The surface to be covered here is a mixed one. Two helices of the target present a strip of apolar and aromatic side chains, but charged residues, both acidic and basic, sit close by. A binder has to cover the greasy strip without burying polar groups that find no partner, and it has to meet the charges with something suitable. The target is a YlxR family protein from a Myxococcales bacterium, possibly one domain of it, and the binder is a minibinder of 63 residues. Everything said below about structure and binding is inferred by computation; none of it has been observed at the bench.

The target's sequence: MSAPIRTCVGCRQRREQASLLRMRRLGHGVVVPAERRGTGGGAHGRSAYLCPERACLERAIKRGGLSRAFAREGRVSVDGPTLWAALHESIRRRTRHYERSAVAPDLVSGYCQLLAIETAMLASGREA

The starting binder's sequence: VKKISKKTQREIDRAMLRTMDAFIKLNAAYRAKDSKKYKKANRKFKKALKKKYKKLRKAGLIN

A model of the two together, with the target as the first chain:
């Protein structure tokens, strides 16, 4: 199946949306993980996308990619280590959900993509 | 930033791949409506999950 293509705000490469980390800005400018409908709460607004690589997050902060992605909503307030840890925990939470729910028609592709994302994040290092 | 050794990363990668394979087989057995293969695949998936979480905990990556 064709999947939506999004641009990583760090490296500017185009990737399938399902292979990317997804982020959203809250009303005070804090950037947090965004999850697909049905698994997350909070504000509905623009999403920004990021490769599951620590270097892409660092680039997005340093070179203003996050600020540009959310410019229409306002200024952003980002602590890289905190955001990375939150992104990793969001992926881990989604993985655990699939493991509990083991038997639905489209689970195989979703679960395998989440494991690939988690593996890439671990290879990039994580915040303690 | 907490980093893990290359050896530890390879062990985790292997555990992730084994879990993925077990999940694929479990879902294939479920879709085939083969209860004997499903029970076997479910045992293997649960085993792979246990090993994955054991390695993640040992590495300090989860609680």

On the target, the apolar strip includes L107, V108, Y111, C112, L115, L122 and A123. E99 and E118 supply negative charge, R92 and R126 positive charge. The starting binder lays its helix 1 along the strip, with T19, M20, F23 and I24 in the middle, while helix 2 brings F45, L49, K52 and Y53 to the target's E99. The loops at the binder's two ends lie near the target's R126 and L122. This is the first working design, and each variant is compared with the working design of its moment.

The first variant joins T19→I + G60→E. T19, on helix 1, rests against the target's Y111 and L115; G60, in the C-terminal loop, uses its backbone to hydrogen-bond R126. In the event of T19→I + G60→E, affinity for the target will probably decrease, so the working design stays as it is. The model gives no trustworthy placement for either new side chain, so the contacts don't explain the loss, and the pair can't be split into a guilty and an innocent edit.

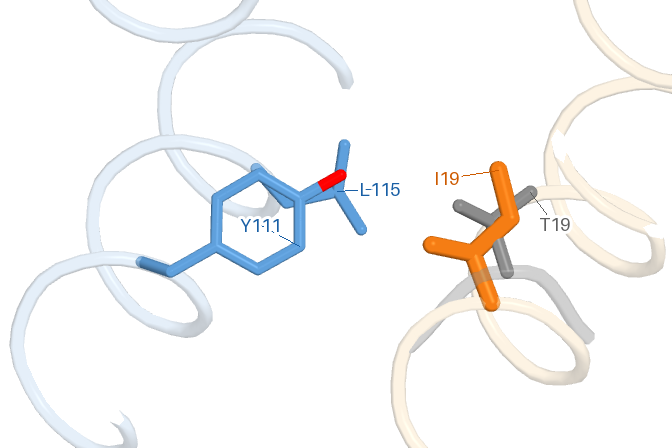
Close-up of T19→I, with the old side chain in gray, the new one in orange and the target's Y111 and L115 in blue. Each close-up shows one of several predicted models, with close polar atoms joined by dashes; only those that persist from model to model count as bonds in the text.

Next comes Y53→F, on helix 2. Y53 lies against the target's E99 and also hydrogen-bonds to it. The predicted verdict on Y53→F is reduced binding, and the edit is dropped. The new pose is too uncertain to read, but phenylalanine differs from tyrosine only in lacking the hydroxyl, so the likely cost is the lost hydrogen bond to a charged residue.

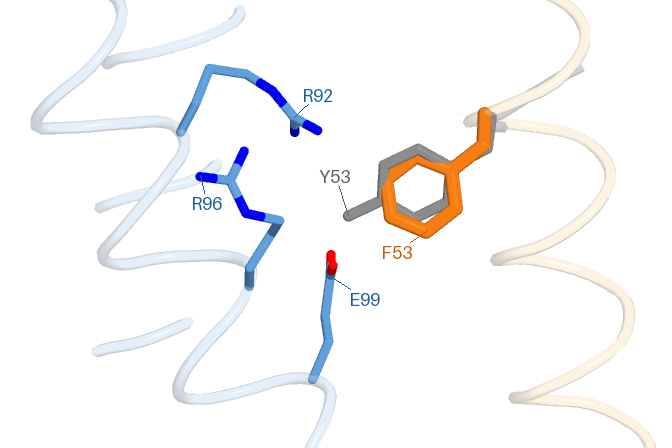
Close-up of Y53→F, with the target's R92, R96 and E99.

N27→A trims a polar side chain on helix 1 that sits against the target's V108. For complex formation with the target, the predicted consequence of N27→A is no real difference, and the working design keeps N27. Alanine still touches V108, while Y30 picks up P105 and F45 picks up Y111; I62 lets go of R92. The amide seems to have little to do against an apolar valine, which may be why its removal costs so little.

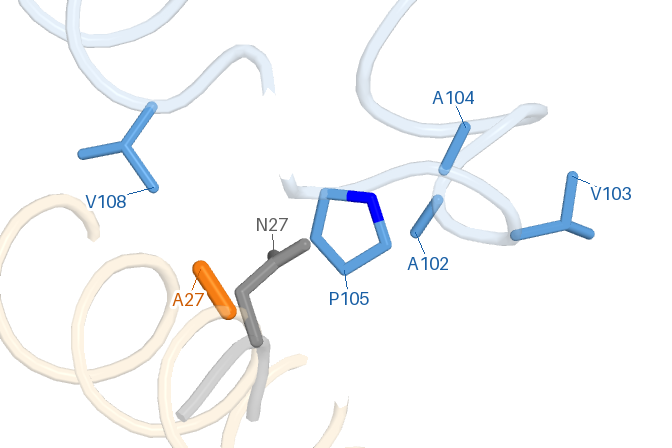
Close-up of N27→A, with the target's A102, V103, A104, P105 and V108.

Q9→M changes a residue near the start of helix 1, where Q9 sits against the target's A123. In the event of Q9→M, affinity for the target will probably increase, and M9 joins the working design. The methionine touches L122 as well as A123, although F23 loses its contact with L107. A plausible reason is simple matching: a flexible apolar chain suits these two apolar neighbors better than an amide does.

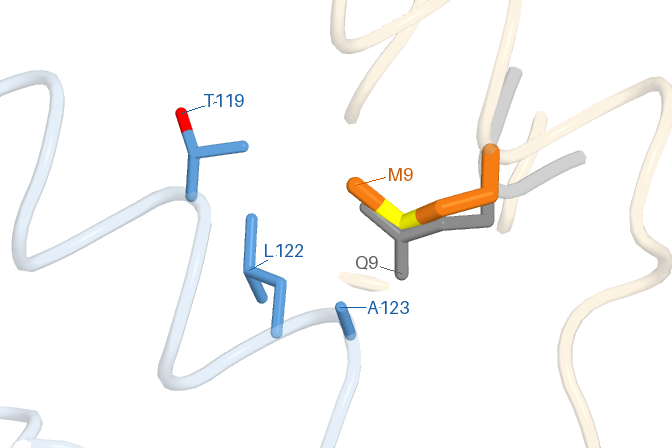
Close-up of Q9→M, with the target's T119, L122 and A123.

K3→H + L26→I pairs an edit in the N-terminal loop with one on helix 1. K3 only grazes the target's R126, and L26 has a similarly slight contact with A102. The predicted verdict on K3→H + L26→I is essentially unchanged binding, and neither edit is kept. H3 now brushes A128 instead, and I26 stays at the edge of A102. Nearby, F23 reaches A102 and the side chain of N27 hydrogen-bonds to that residue's backbone. Both edited positions have weak contacts before and after, which fits the flat result.

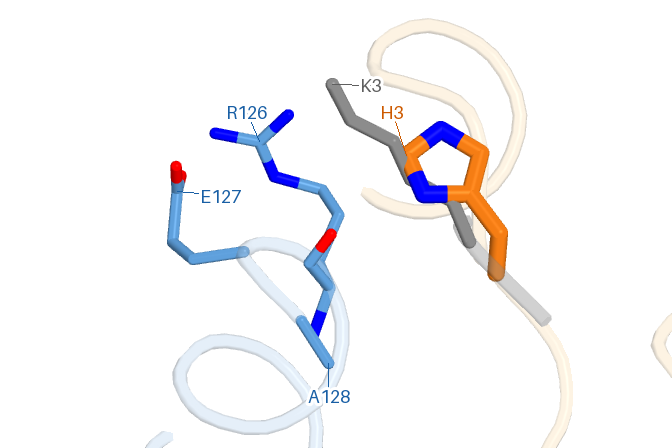
Close-up of K3→H, with the target's R126, E127 and A128.

L49→V shortens an apolar side chain on helix 2 that lies against the target's E99. For complex formation with the target, the predicted consequence of L49→V is a gain, and V49 is carried forward. The valine keeps its contact with E99, and M16, over on helix 1, now also touches L115. The smaller side chain may simply fit better beside the glutamate, though the contacts alone don't prove it.

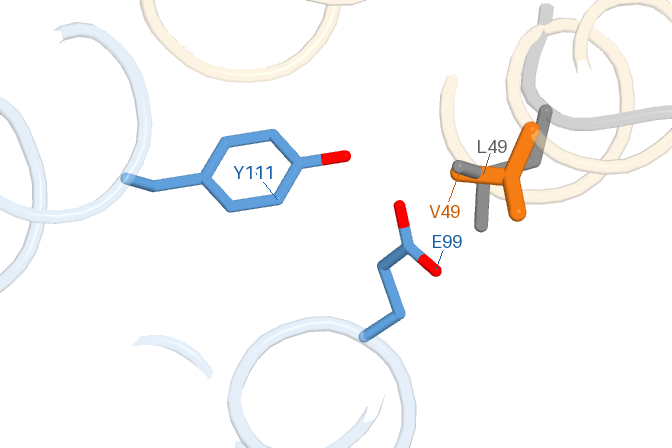
Close-up of L49→V, with the target's E99 and Y111.

N27→D + V49→A returns to two positions already seen. N27 sits against the target's V108, and the newly adopted V49 against E99. In the event of N27→D + V49→A, affinity for the target will probably decrease, and by a large margin; the working design keeps N27 and V49. Oddly, both new residues hold the same contacts as the old ones. A negative charge beside an apolar valine is unfavorable, and alanine offers less surface than valine, but this variant can't say which edit does the damage.

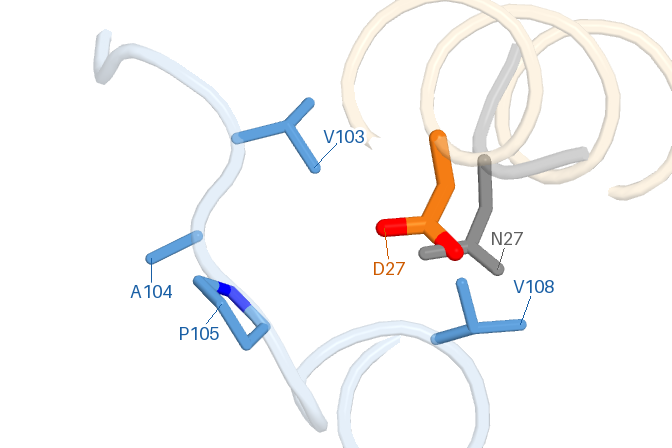
Close-up of N27→D, with the target's V103, A104, P105 and V108.

N42→D lies on helix 2, at a position with no lasting contact with the target. The predicted verdict on N42→D is unchanged binding, give or take, and N42 stays. The aspartate finds no partner on the target either. With nothing touched before or after, the added charge is probably too remote to matter.

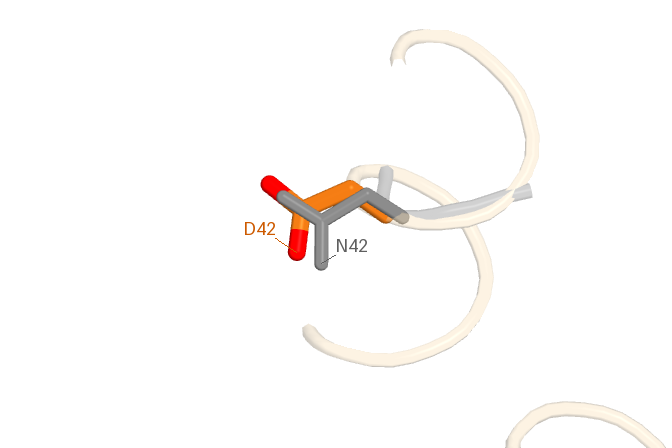
Close-up of N42→D, where no target residue is near enough to be drawn.

D13→A removes a negative charge from helix 1, where D13 just brushes the target's T119. For complex formation with the target, the predicted consequence of D13→A is a gain, and A13 enters the working design. The contact with T119 remains equally light. What changes is the charge: an aspartate near the interface without a partner pays to shed water, and alanine likely avoids that price.

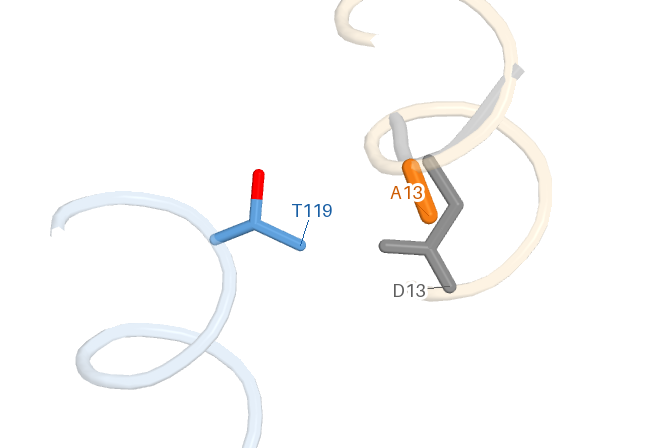
Close-up of D13→A, with the target's T119.

K2→L + R31→S combines the N-terminal loop with the far part of helix 1. K2 skims the target's G125 and A128, and R31 has no steady contact. In the event of K2→L + R31→S, affinity for the target will probably stay put, so both old residues remain. L2 still skims G125, S31 comes lightly against P105, and Y30 gains V103. These are marginal touches exchanged for other marginal touches, though opposite effects of the two edits could also cancel.

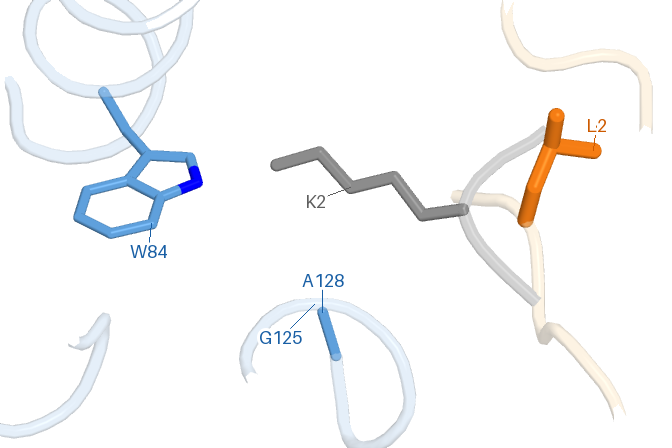
Close-up of K2→L, with the target's W84, G125 and A128.

M16→V shortens a side chain in the middle of helix 1. M16 spans the target's L115 and E118. The predicted verdict on M16→V is strongly reduced binding, and M16 stays. Valine still meets L115 but no longer E118, and I24 loses C112 as well. The likeliest reason is reach: valine is too short to cover what methionine covers.

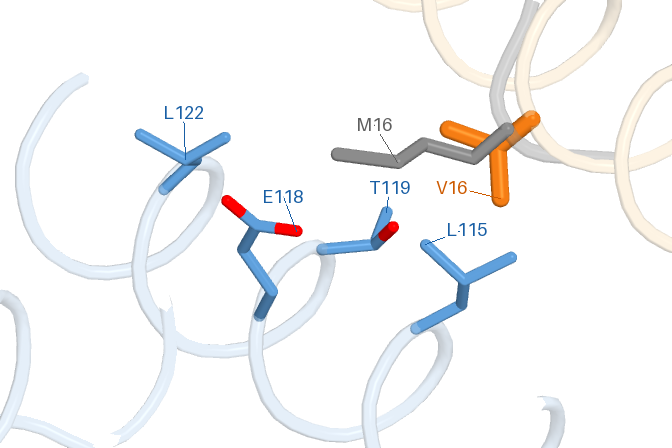
Close-up of M16→V, with the target's L115, E118, T119 and L122.

F23→Q replaces an aromatic ring on helix 1 that lies against the target's L107, V108 and Y111. For complex formation with the target, the predicted consequence of F23→Q is a heavy loss, and F23 stays. The glutamine keeps only Y111, and I24 again lets go of C112. A polar amide is a poor substitute for a large ring among apolar neighbors, which probably accounts for much of the drop.

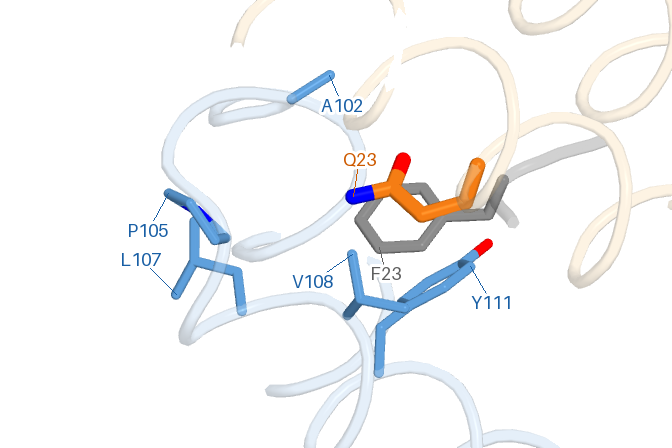
Close-up of F23→Q, with the target's A102, P105, L107, V108 and Y111.

I12→R puts a long, charged side chain on helix 1, where I12 makes only slight contact with the target's L122. In the event of I12→R, affinity for the target will probably decrease, and steeply; I12 stays. R12 actually gains a fuller contact with L122, and V1 reaches G125, but M9 loses its own hold on L122. More contact is not better contact here: a positive charge set against a leucine is likely a bad trade for an apolar methionine.

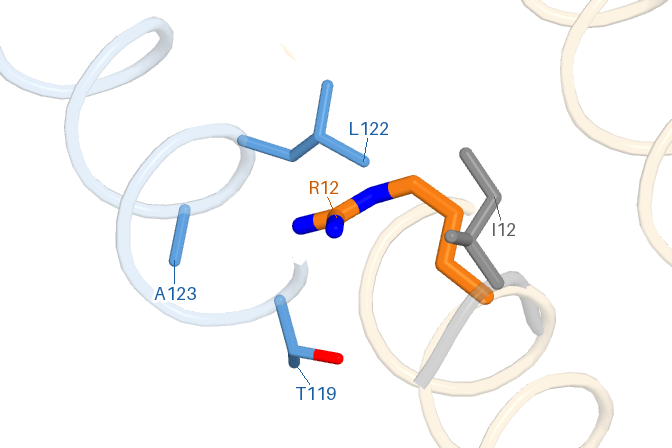
Close-up of I12→R, with the target's T119, L122 and A123.

K25→N + L61→V pairs a helix 1 residue that has no steady target contact with one in the C-terminal loop, where L61 rests on the target's L122. The predicted verdict on K25→N + L61→V is improved binding, and both edits are carried forward. N25 still touches nothing on the target, V61 keeps L122, and M9 adds T119. The contacts don't show which edit helps, so the credit belongs to the pair.

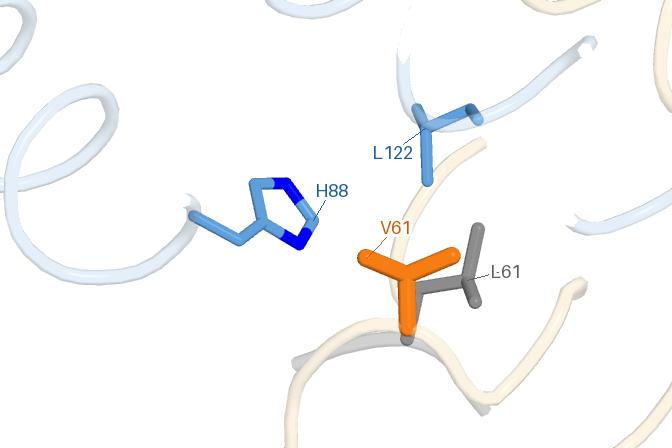
Close-up of L61→V, with the target's H88 and L122.

I24→T changes a helix 1 residue that sits against the target's C112. For complex formation with the target, the predicted consequence of I24→T is no clear difference, and I24 is retained. The threonine has only a light touch on C112, and R31 drops its contact with P105. Threonine is close to isoleucine in shape but smaller and more polar, and this spot seems to tolerate the change.

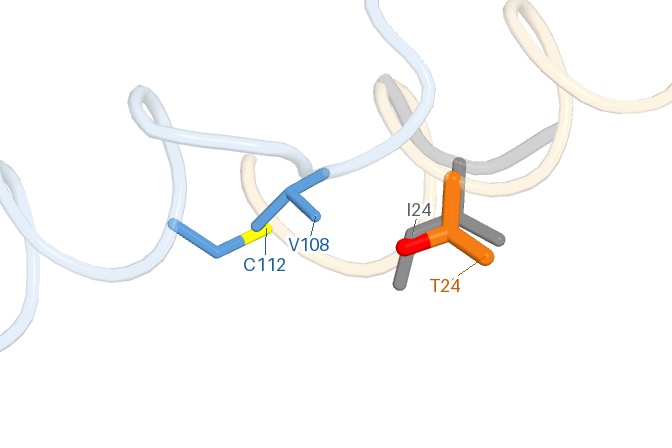
Close-up of I24→T, with the target's V108 and C112.

S5→D adds a negative charge in the N-terminal loop, where S5 comes just within reach of the target's R126. In the event of S5→D, affinity for the target will probably stay put, and S5 remains. D5 is no closer to R126 than before, while L26 loses V103 and R31 loses P105. The charges are opposite, but with so slight a contact the attraction probably counts for little.

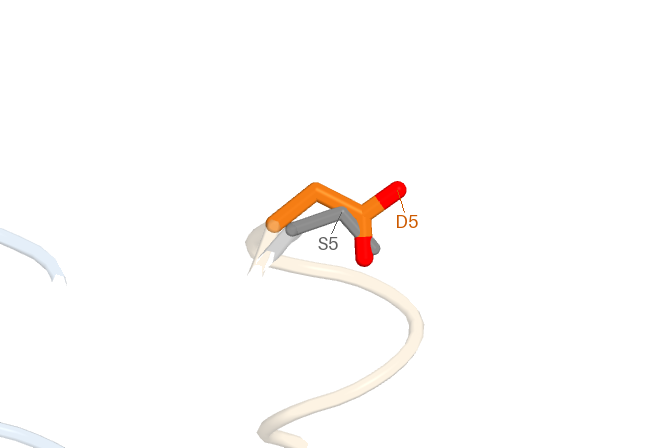
Close-up of S5→D, where no target residue is near enough to be drawn.

K3→I revisits the N-terminal loop, where K3 brushes the target's R126 and A128. The predicted verdict on K3→I is unchanged binding, near enough, and K3 stays. I3 keeps only a faint contact with R126, though the backbone of neighboring I4 now hydrogen-bonds to that arginine. Losing a positive charge beside another might be expected to help, but the contact is probably too thin for it to show.

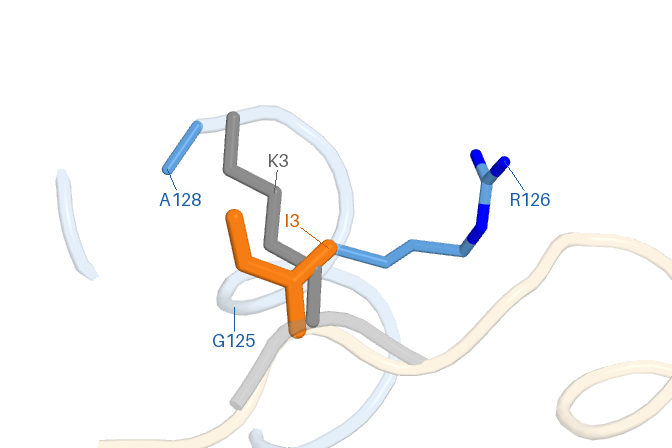
Close-up of K3→I, with the target's G125, R126 and A128.

The best design overall is therefore the one that carries Q9→M, L49→V, D13→A and K25→N + L61→V. It is predicted to bind far better than the starting binder, and its modelled interface is a confident one.

The final binder's sequence: VKKISKKTMREIARAMLRTMDAFINLNAAYRAKDSKKYKKANRKFKKAVKKKYKKLRKAGVIN

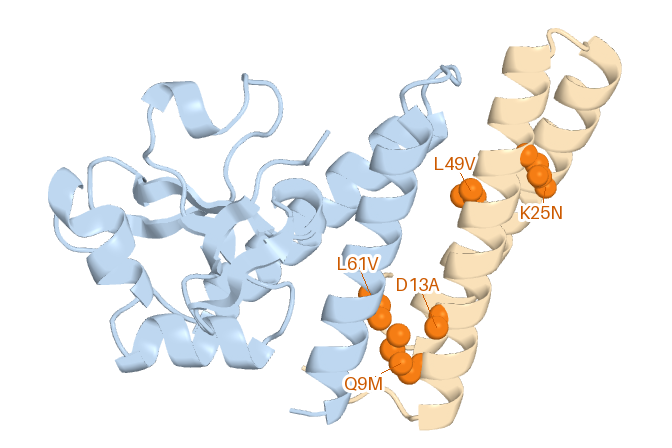
The whole final complex, with the target in pale blue, the binder in pale orange and the side chains that differ from the start shown as orange spheres.

What this target wants, as far as the predictions go, is an apolar helix 1 with real reach. F23 should stay a large aromatic, because it covers V108 and Y111, and M16 should stay long and apolar to span L115 and E118. Position 9 favors methionine, which in the final model touches T119, L122, A123 and R126. Position 12, though barely in contact, does not accept arginine. Position 24 is more forgiving, since threonine does about as well as isoleucine there.

Helix 2 has a different job, which is to serve the target's E99. Y53 needs its hydroxyl, and K52 forms a salt bridge with E99 that no variant tests. Valine is favored over leucine at position 49; alanine there appears only in a losing pair, so its own effect stays open. The same doubt covers aspartate at position 27, where alanine alone is harmless.

The predictions favor avoiding polar or charged side chains against the apolar strip, and an unpaired aspartate at position 13. They also suggest spending little effort on the N-terminal loop, where edits at positions 3 and 5 change almost nothing, or on position 42, which faces no part of the target. In the C-terminal loop, valine at position 61 keeps the contact with L122, but its benefit can't be separated from that of asparagine at position 25. The loss seen with isoleucine at 19 and glutamate at 60 is likewise shared, and is best read as a caution about the pair.